Mutating a nanobody against a YxcD family protein

The target is a YxcD family protein from Alicyclobacillus, possibly a single domain of it: MFGRNRRDFELSEPDIADACCDFIANRLGCMPQDVLVQLTFSDEDGFGAEITVRGIREKPMQQLDLIDAIQEYVADRDRFRGGDSGVTHVELQFAEHRGVYAIVQFL

The starting binder is a 116-residue nanobody, numbered sequentially rather than by an antibody scheme: QVQLQESGGGLVQAGGSLRLSCAASGNTFSIRFMGWYRQAPGKEREFVAGISYSGTDYADSVKGRFTISRDNAKNTVYLQMNSLKPEDTAVYYCAATTYRSPNIYWGQGTQVTVSS

Backbone model:
Amino acid sequence: MFGRNRRDFELSEPDIADACCDFIANRLGCMPQDVLVQLTFSDEDGFGAEITVRGIREKPMQQLDLIDAIQEYVADRDRFRGGDSGVTHVELQFAEHRGVYAIVQFL
Amino acid sequence: QVQLQESGGGLVQAGGSLRLSCAASGNTFSIRFMGWYRQAPGKEREFVAGISYSGTDYADSVKGRFTISRDNAKNTVYLQMNSLKPEDTAVYYCAATTYRSPNIYWGQGTQVTVSS
């Protein structure tokens, strides 16, 4: 994002899953296409994601991992667009009809 | 390492159209974002359009006139430029970023000239 035309925006469940695929691929040294992400939400455990890489179950992502993945994804996208924002606030949300989504603010 | 090669530039009259192509080679599986920048004489290089697996993005000055698309089988990104204006005259550069690197890879550029 170039300039000060920023507002809260939302990432859909597929966008969050893509961010998680990138996050896992970077840390495991594999390709994002190898990673399957299933986002989760429960009243007991909060937000998370089940991770499978090439058919093998990996350590699940917890809420802080999701936030980190989203922040990395958004920062990289903003940098490619010529932006200079470094800091975001991420708020994970759940709605039964919509699934998991995120509200992202540049600070 | 990623190498980018642009093609499709040229001279066109105002109101006309051009289609730019950018072919990626090398470690293309590591590419995260691809897109286009442009630089007019005496001006800074500016973002035009970008594409990732999750979507597309455009500079305000080209929205509704330019369309970015991707052919994953060919590792090629296209910029369809319609309703061209003299202000669109610039060298257009393909750009890409990869996982695990903050650096932007650049092509050599292709000249687009829009005459009135």

All structures and outcomes here come from computation, not experiment.

The nanobody sits on a mostly helical surface. In CDR1, R32 forms salt bridges with the target's D22 and D76, and F33 lies against its D76, R77 and F80. Framework residues Y37 and F47, with A95 and T97 of CDR3, also gather around target F80. In CDR2, D57 pairs with target R81, while Y99 and R100 of CDR3 reach target N26. Mutations are always in the binder, and each mutant is built from and compared with the incumbent, the best design so far.

1. G55S changes a CDR2 glycine with no steady target contact. The binder is predicted to hold on more tightly than the starting design. The serine hydrogen-bonds to target D15, and neighbouring S52 and Y53 gain contacts with target Y73 and D18. A small side chain probably gives this loop a foothold. This mutant becomes the incumbent.

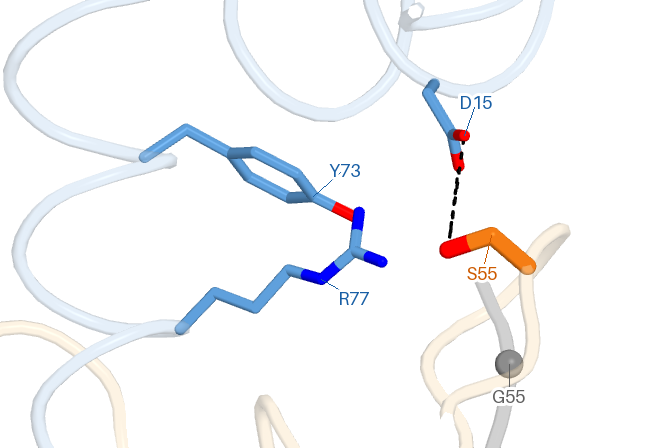
G55S with target D15, Y73 and R77, the old side chain gray, the new one orange and target residues blue. The close-ups each come from a single predicted structure, whose polar contacts are dashed; a bond that most other predictions lack is treated as absent in the text.

2. R32V+Y99F+P102I replaces the arginine bridging target D22 and D76, a tyrosine now without steady contact, and a proline grazing target R79. The mutant is predicted to bind worse. F99 settles against target A25 and P32, and I102 still only grazes, but V32 cannot form salt bridges, the likeliest cost.

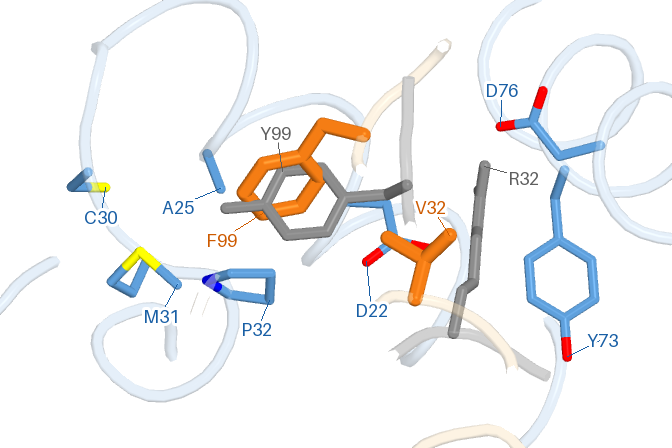
Y99F and R32V near target D22, A25, P32 and D76.

3. G35I enlarges a CDR1 glycine that just brushes target F80. Predicted binding is severely impaired. No reliable complex emerges; a branched side chain plausibly crowds the space F80 needs.

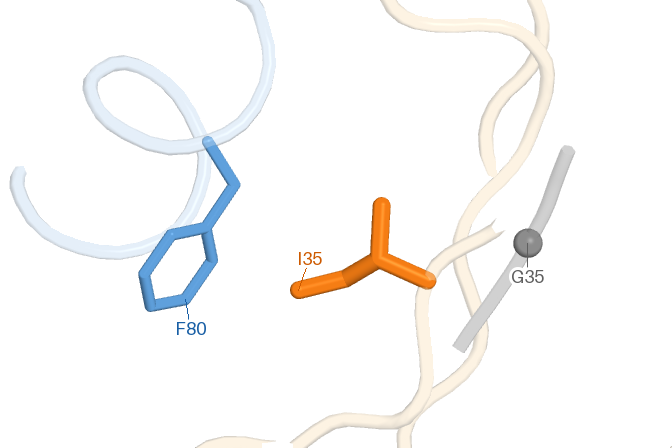
G35I beside target F80.

4. R32L+T56W removes the same arginine, along with a CDR2 threonine at the fringe of target R77. Carrying these, the binder is expected to bind far worse than the incumbent. Its placement becomes uncertain. Leucine cannot pair with aspartates, though the bulky tryptophan may share the blame.

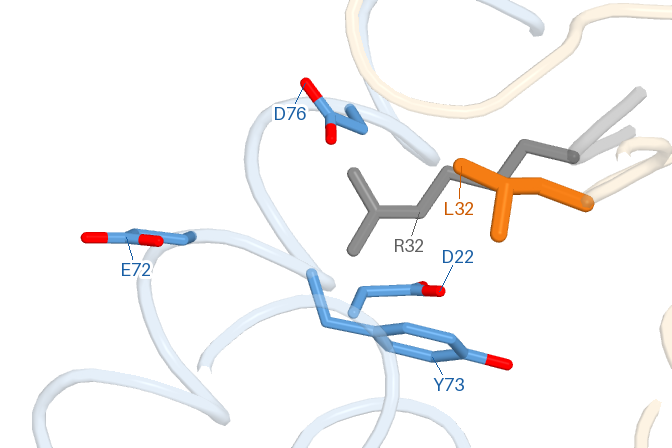
R32L with target D22, E72, Y73 and D76.

5. F33L+S55G+T97I alters the ring touching target Y73, D76, R77 and F80, the serine bonded to target D15, and a threonine against F80. The modelled grip is looser. I97 adds target R79, but L33 loses Y73 and G55 loses D15, and these losses probably outweigh the gain.

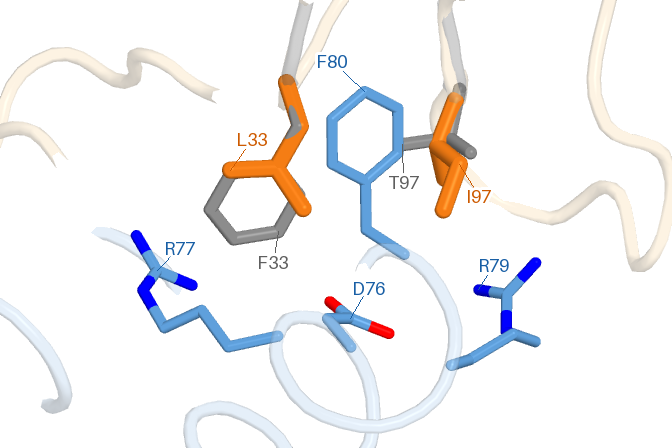
F33L and T97I with target D76, R77, R79 and F80, the old binder superposed on the new pose.

6. F33L+S54N+D57N changes that ring, a serine now bonded to target D18, and the aspartate paired with target R81. This mutant is predicted to bind much worse. With no dependable structure and three contacts disturbed together, the cause cannot be assigned.

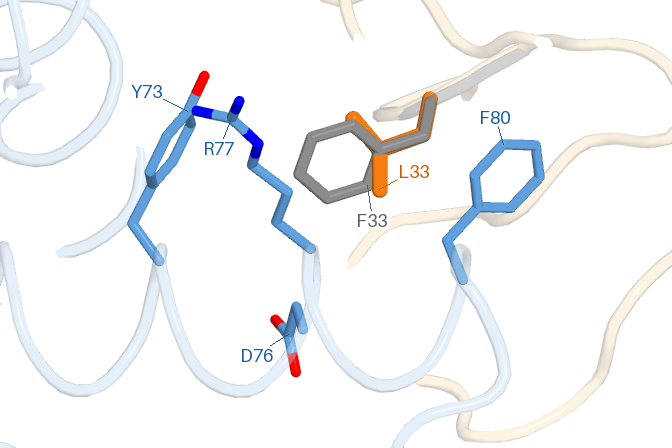
F33L with target Y73, D76, R77 and F80, superposed on the incumbent's pose.

7. F33I+S55G+D57N replaces the ring and the CDR2 partners of target D15 and R81. Computed binding is badly impaired. No convincing arrangement is found, perhaps because CDR1 and CDR2 lose support at once.

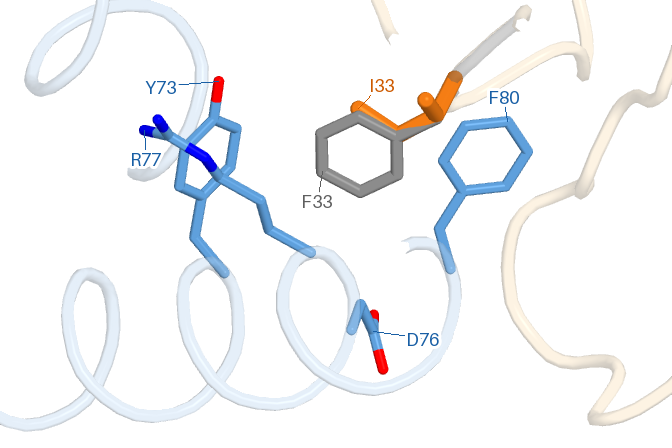
F33I with target Y73, D76, R77 and F80, overlaid on the incumbent's pose.

8. F33Y only adds a hydroxyl to the ring lying among target Y73, D76, R77 and F80. The binder is predicted to bind worse than the incumbent. Both Y33 and binder R32 lose touch with Y73. This isolated change suggests a snug site with little room for an extra polar group.

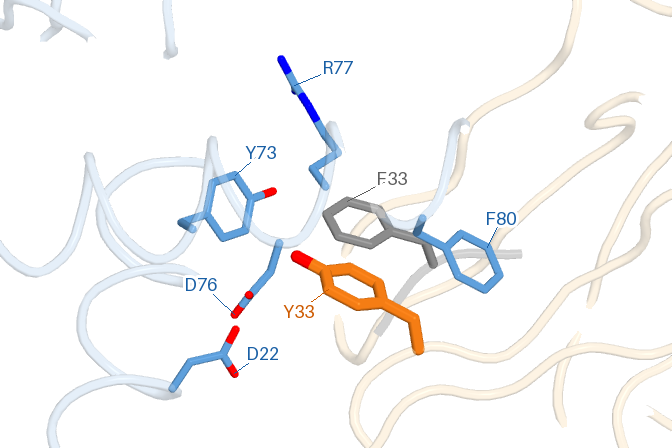
F33Y among target D22, Y73, D76, R77 and F80.

9. F33Y+S54Y+D57L changes the ring together with the residues bonded to target D18 and R81. The expected hold is far looser. No trustworthy complex results. Since F33Y alone is milder, the added bulk and lost charge in CDR2 probably deepen the damage.

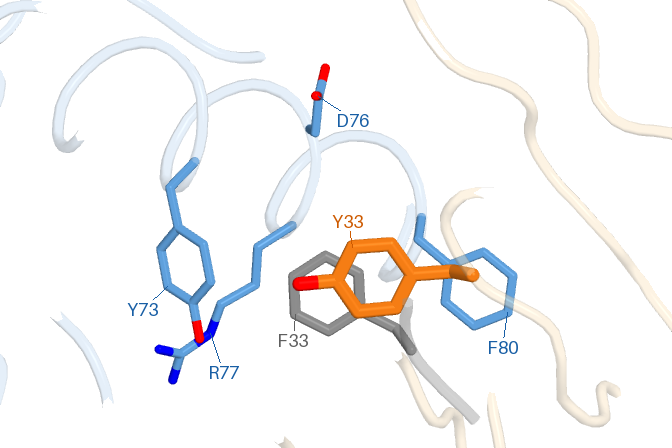
F33Y with target Y73, D76, R77 and F80.

10. F33Y+S54G+S55G changes the ring and both serines bonded to target D18 and D15. The mutant is computed to bind far worse. It has no settled placement; adjacent glycines remove two hydroxyls and may leave the loop too flexible.

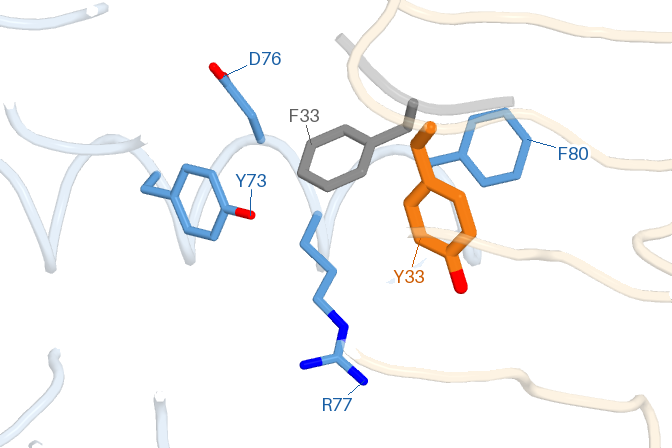
Target Y73, D76, R77 and F80 around F33Y.

11. T97L+R100G replaces the CDR3 threonine against target F80 and the arginine bonded to target N26. Predicted binding is greatly improved. L97 covers target D76 and F80, binder I104 joins it on F80, and G100 hardly touches anything. Fuller hydrophobic burial of F80 is the likely reason, although neither mutation is tested alone. This is the new incumbent.

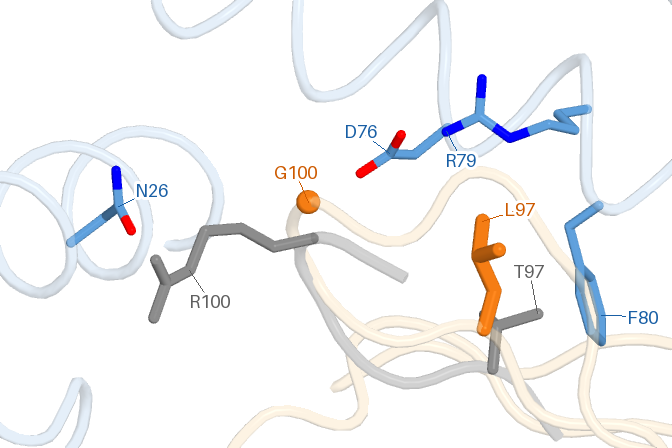
T97L and R100G with target N26, D76, R79 and F80.

12. D57Q+G100N changes the aspartate now bridging target R77 and R81, and the glycine grazing target D76. The mutant is computed to bind like the incumbent, which stays. Q57 touches both arginines and hydrogen-bonds to R77, while N100 only skims target N26. Binder Y99 and I104 lose some contacts, yet a neutral polar residue seems adequate at 57.

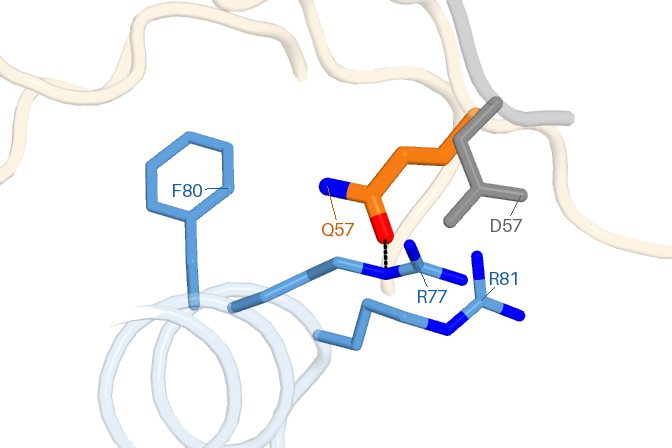
D57Q with target R77, F80 and R81.

13. R32K keeps the positive charge on the residue touching target D22, Y73 and D76. The binder is predicted to hold on far more loosely. Both salt bridges survive, but Y73 contact goes, as do hydrogen bonds from binder Y99 to target R27 and E72 and from binder S101 to target R79. Charge appears insufficient: arginine's broad, flat tip may also organize its surroundings.

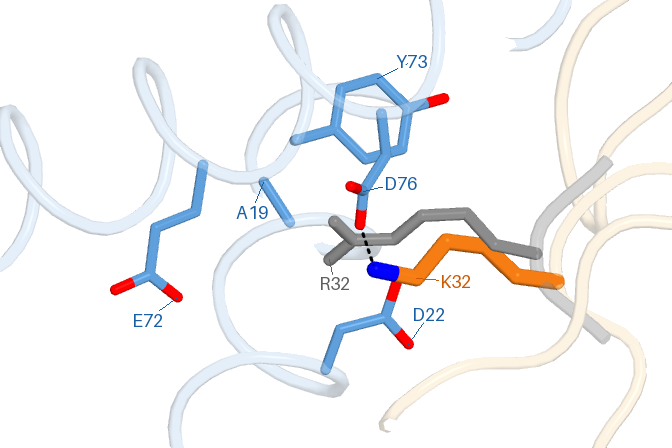
R32K with target A19, D22, E72, Y73 and D76.

14. T56A+T98K+G100R replaces two threonines without steady contacts and the glycine near target D76. The mutant is expected to bind better. A56 and K98 make little or no contact, but the restored R100 now forms a salt bridge with target E72 and a backbone hydrogen bond to D76. That plausibly explains the gain, and suggests that removing arginine was not itself the earlier benefit. This mutant takes over as incumbent.

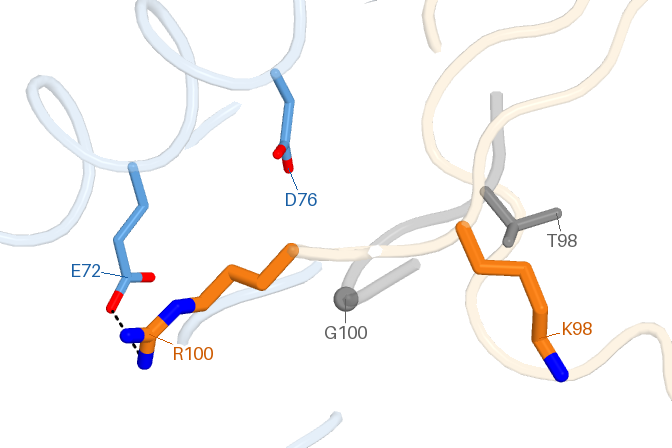
G100R and T98K with target E72 and D76.

15. F33Y+S55G+D57H alters the ring beside target Y73, the serine holding target D15 and D18, and the partner of target R81. Modelled binding is strongly impaired. The binder shifts: Y33 misses Y73, G55 has no steady contact, and H57 rests on target R77 instead. The losses probably compound.

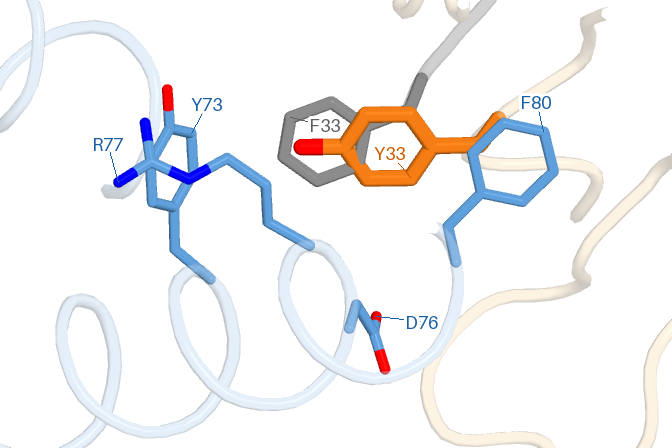
F33Y alongside target Y73, D76, R77 and F80.

16. Y53L+S55A+Y99S changes a CDR2 tyrosine on target D18, C21, D22 and P32, the serine bonded to target D15, and a tyrosine now bonded to target R27 and E72. The binder is expected to bind like the incumbent, which remains. L53 and A55 still pack and keep their backbone bonds to D18, and S99 bonds to target D22 and N26. These seem to compensate even for binder R100 losing its salt bridge.

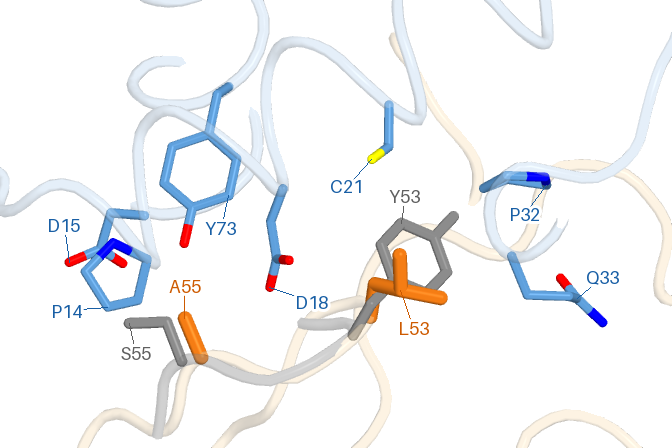
Y53L and S55A near target P14, D15, D18, C21, P32 and Q33.

17. D57S shortens and neutralizes the partner of target R81. The predicted hold is about as tight, so the incumbent stays. S57 hydrogen-bonds to R81, and binder S52 gains a bond to target D18. The salt bridge appears dispensable when a polar contact replaces it.

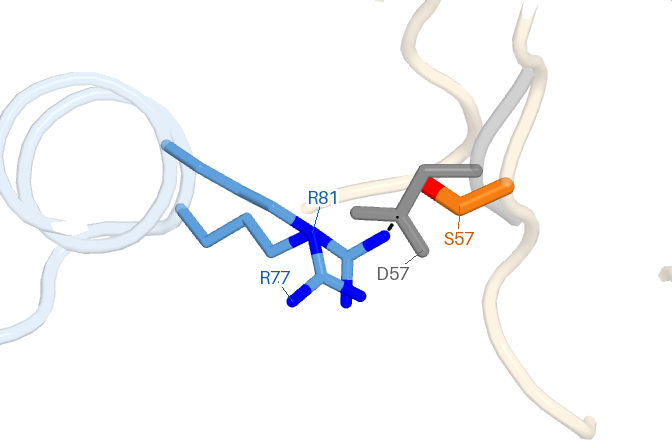
D57S with target R77 and R81.

18. A95G+A96L changes two CDR3 alanines, the first against target F80 and the second barely reaching it. The mutant is predicted to bind worse. G95 largely loses F80, L96 adds nothing there, and binder R32 loses its bonds to the target backbone. Removing the methyl group may leave a gap beside F80.

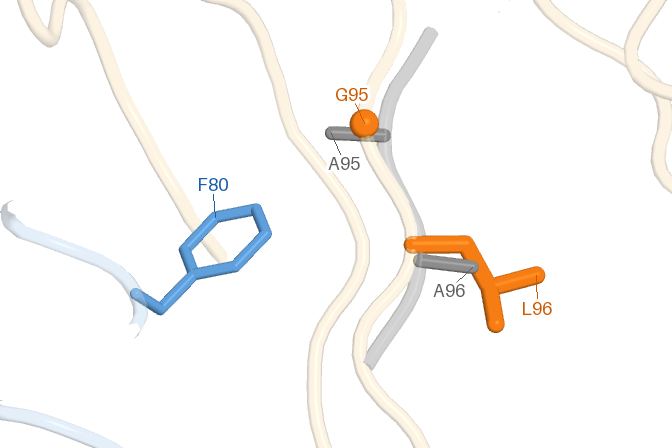
A95G and A96L beside target F80.

19. F33I+Y99A removes the ring beside target Y73 and the tyrosine contacting target D22, N26, R27 and E72. Predicted binding is heavily impaired. I33 misses Y73, A99 scarcely reaches N26, and binder R32 loses its salt bridge to D22. Unlike serine, alanine offers no side-chain hydrogen bonds, which may add to the cost of losing F33.

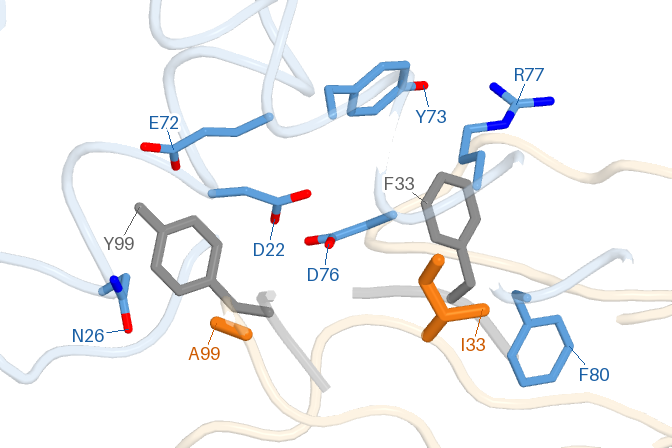
F33I and Y99A near target D22, N26, E72, Y73 and F80.

The best design is mutant 14, which carries G55S+T56A+T97L+T98K relative to the start, with R100 restored. Its modelled interface is confident, and it is predicted to bind far better than the starting design: QVQLQESGGGLVQAGGSLRLSCAASGNTFSIRFMGWYRQAPGKEREFVAGISYSSADYADSVKGRFTISRDNAKNTVYLQMNSLKPEDTAVYYCAALKYRSPNIYWGQGTQVTVSS

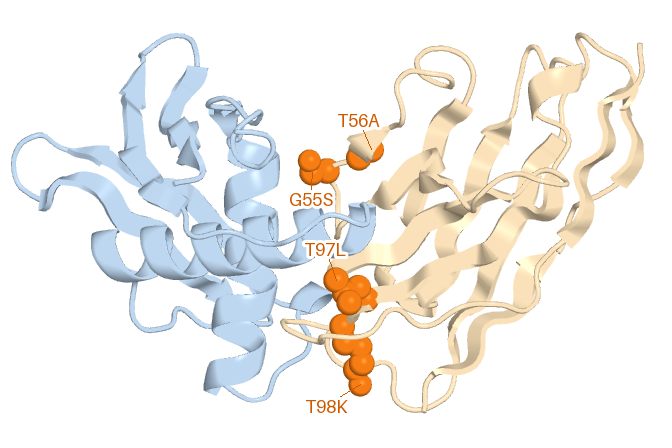
The final complex, with the target pale blue, the binder pale orange and side chains that differ from the start as orange spheres.

The predictions favor a close hydrophobic enclosure for target F80, built from binder F33, F47, A95, L97 and I104, with Y37 bonding to the target backbone and G35 leaving room. They favor arginine at binder position 32, spanning target D22, Y73 and D76, and phenylalanine at 33. Arginine at 100 can pair with target E72, though that bridge seems replaceable.

The edges appear more forgiving. Small residues at binder positions 54 and 55 suit target D15 and D18, position 53 accepts tyrosine or leucine, and 57 accepts aspartate, glutamine or serine facing target R81. At 99, a side chain able to hydrogen-bond looks preferable. The changes to avoid, on these predictions, are replacing R32 or F33 even conservatively, adding bulk at 35, and probably putting glycine at 55 or 95.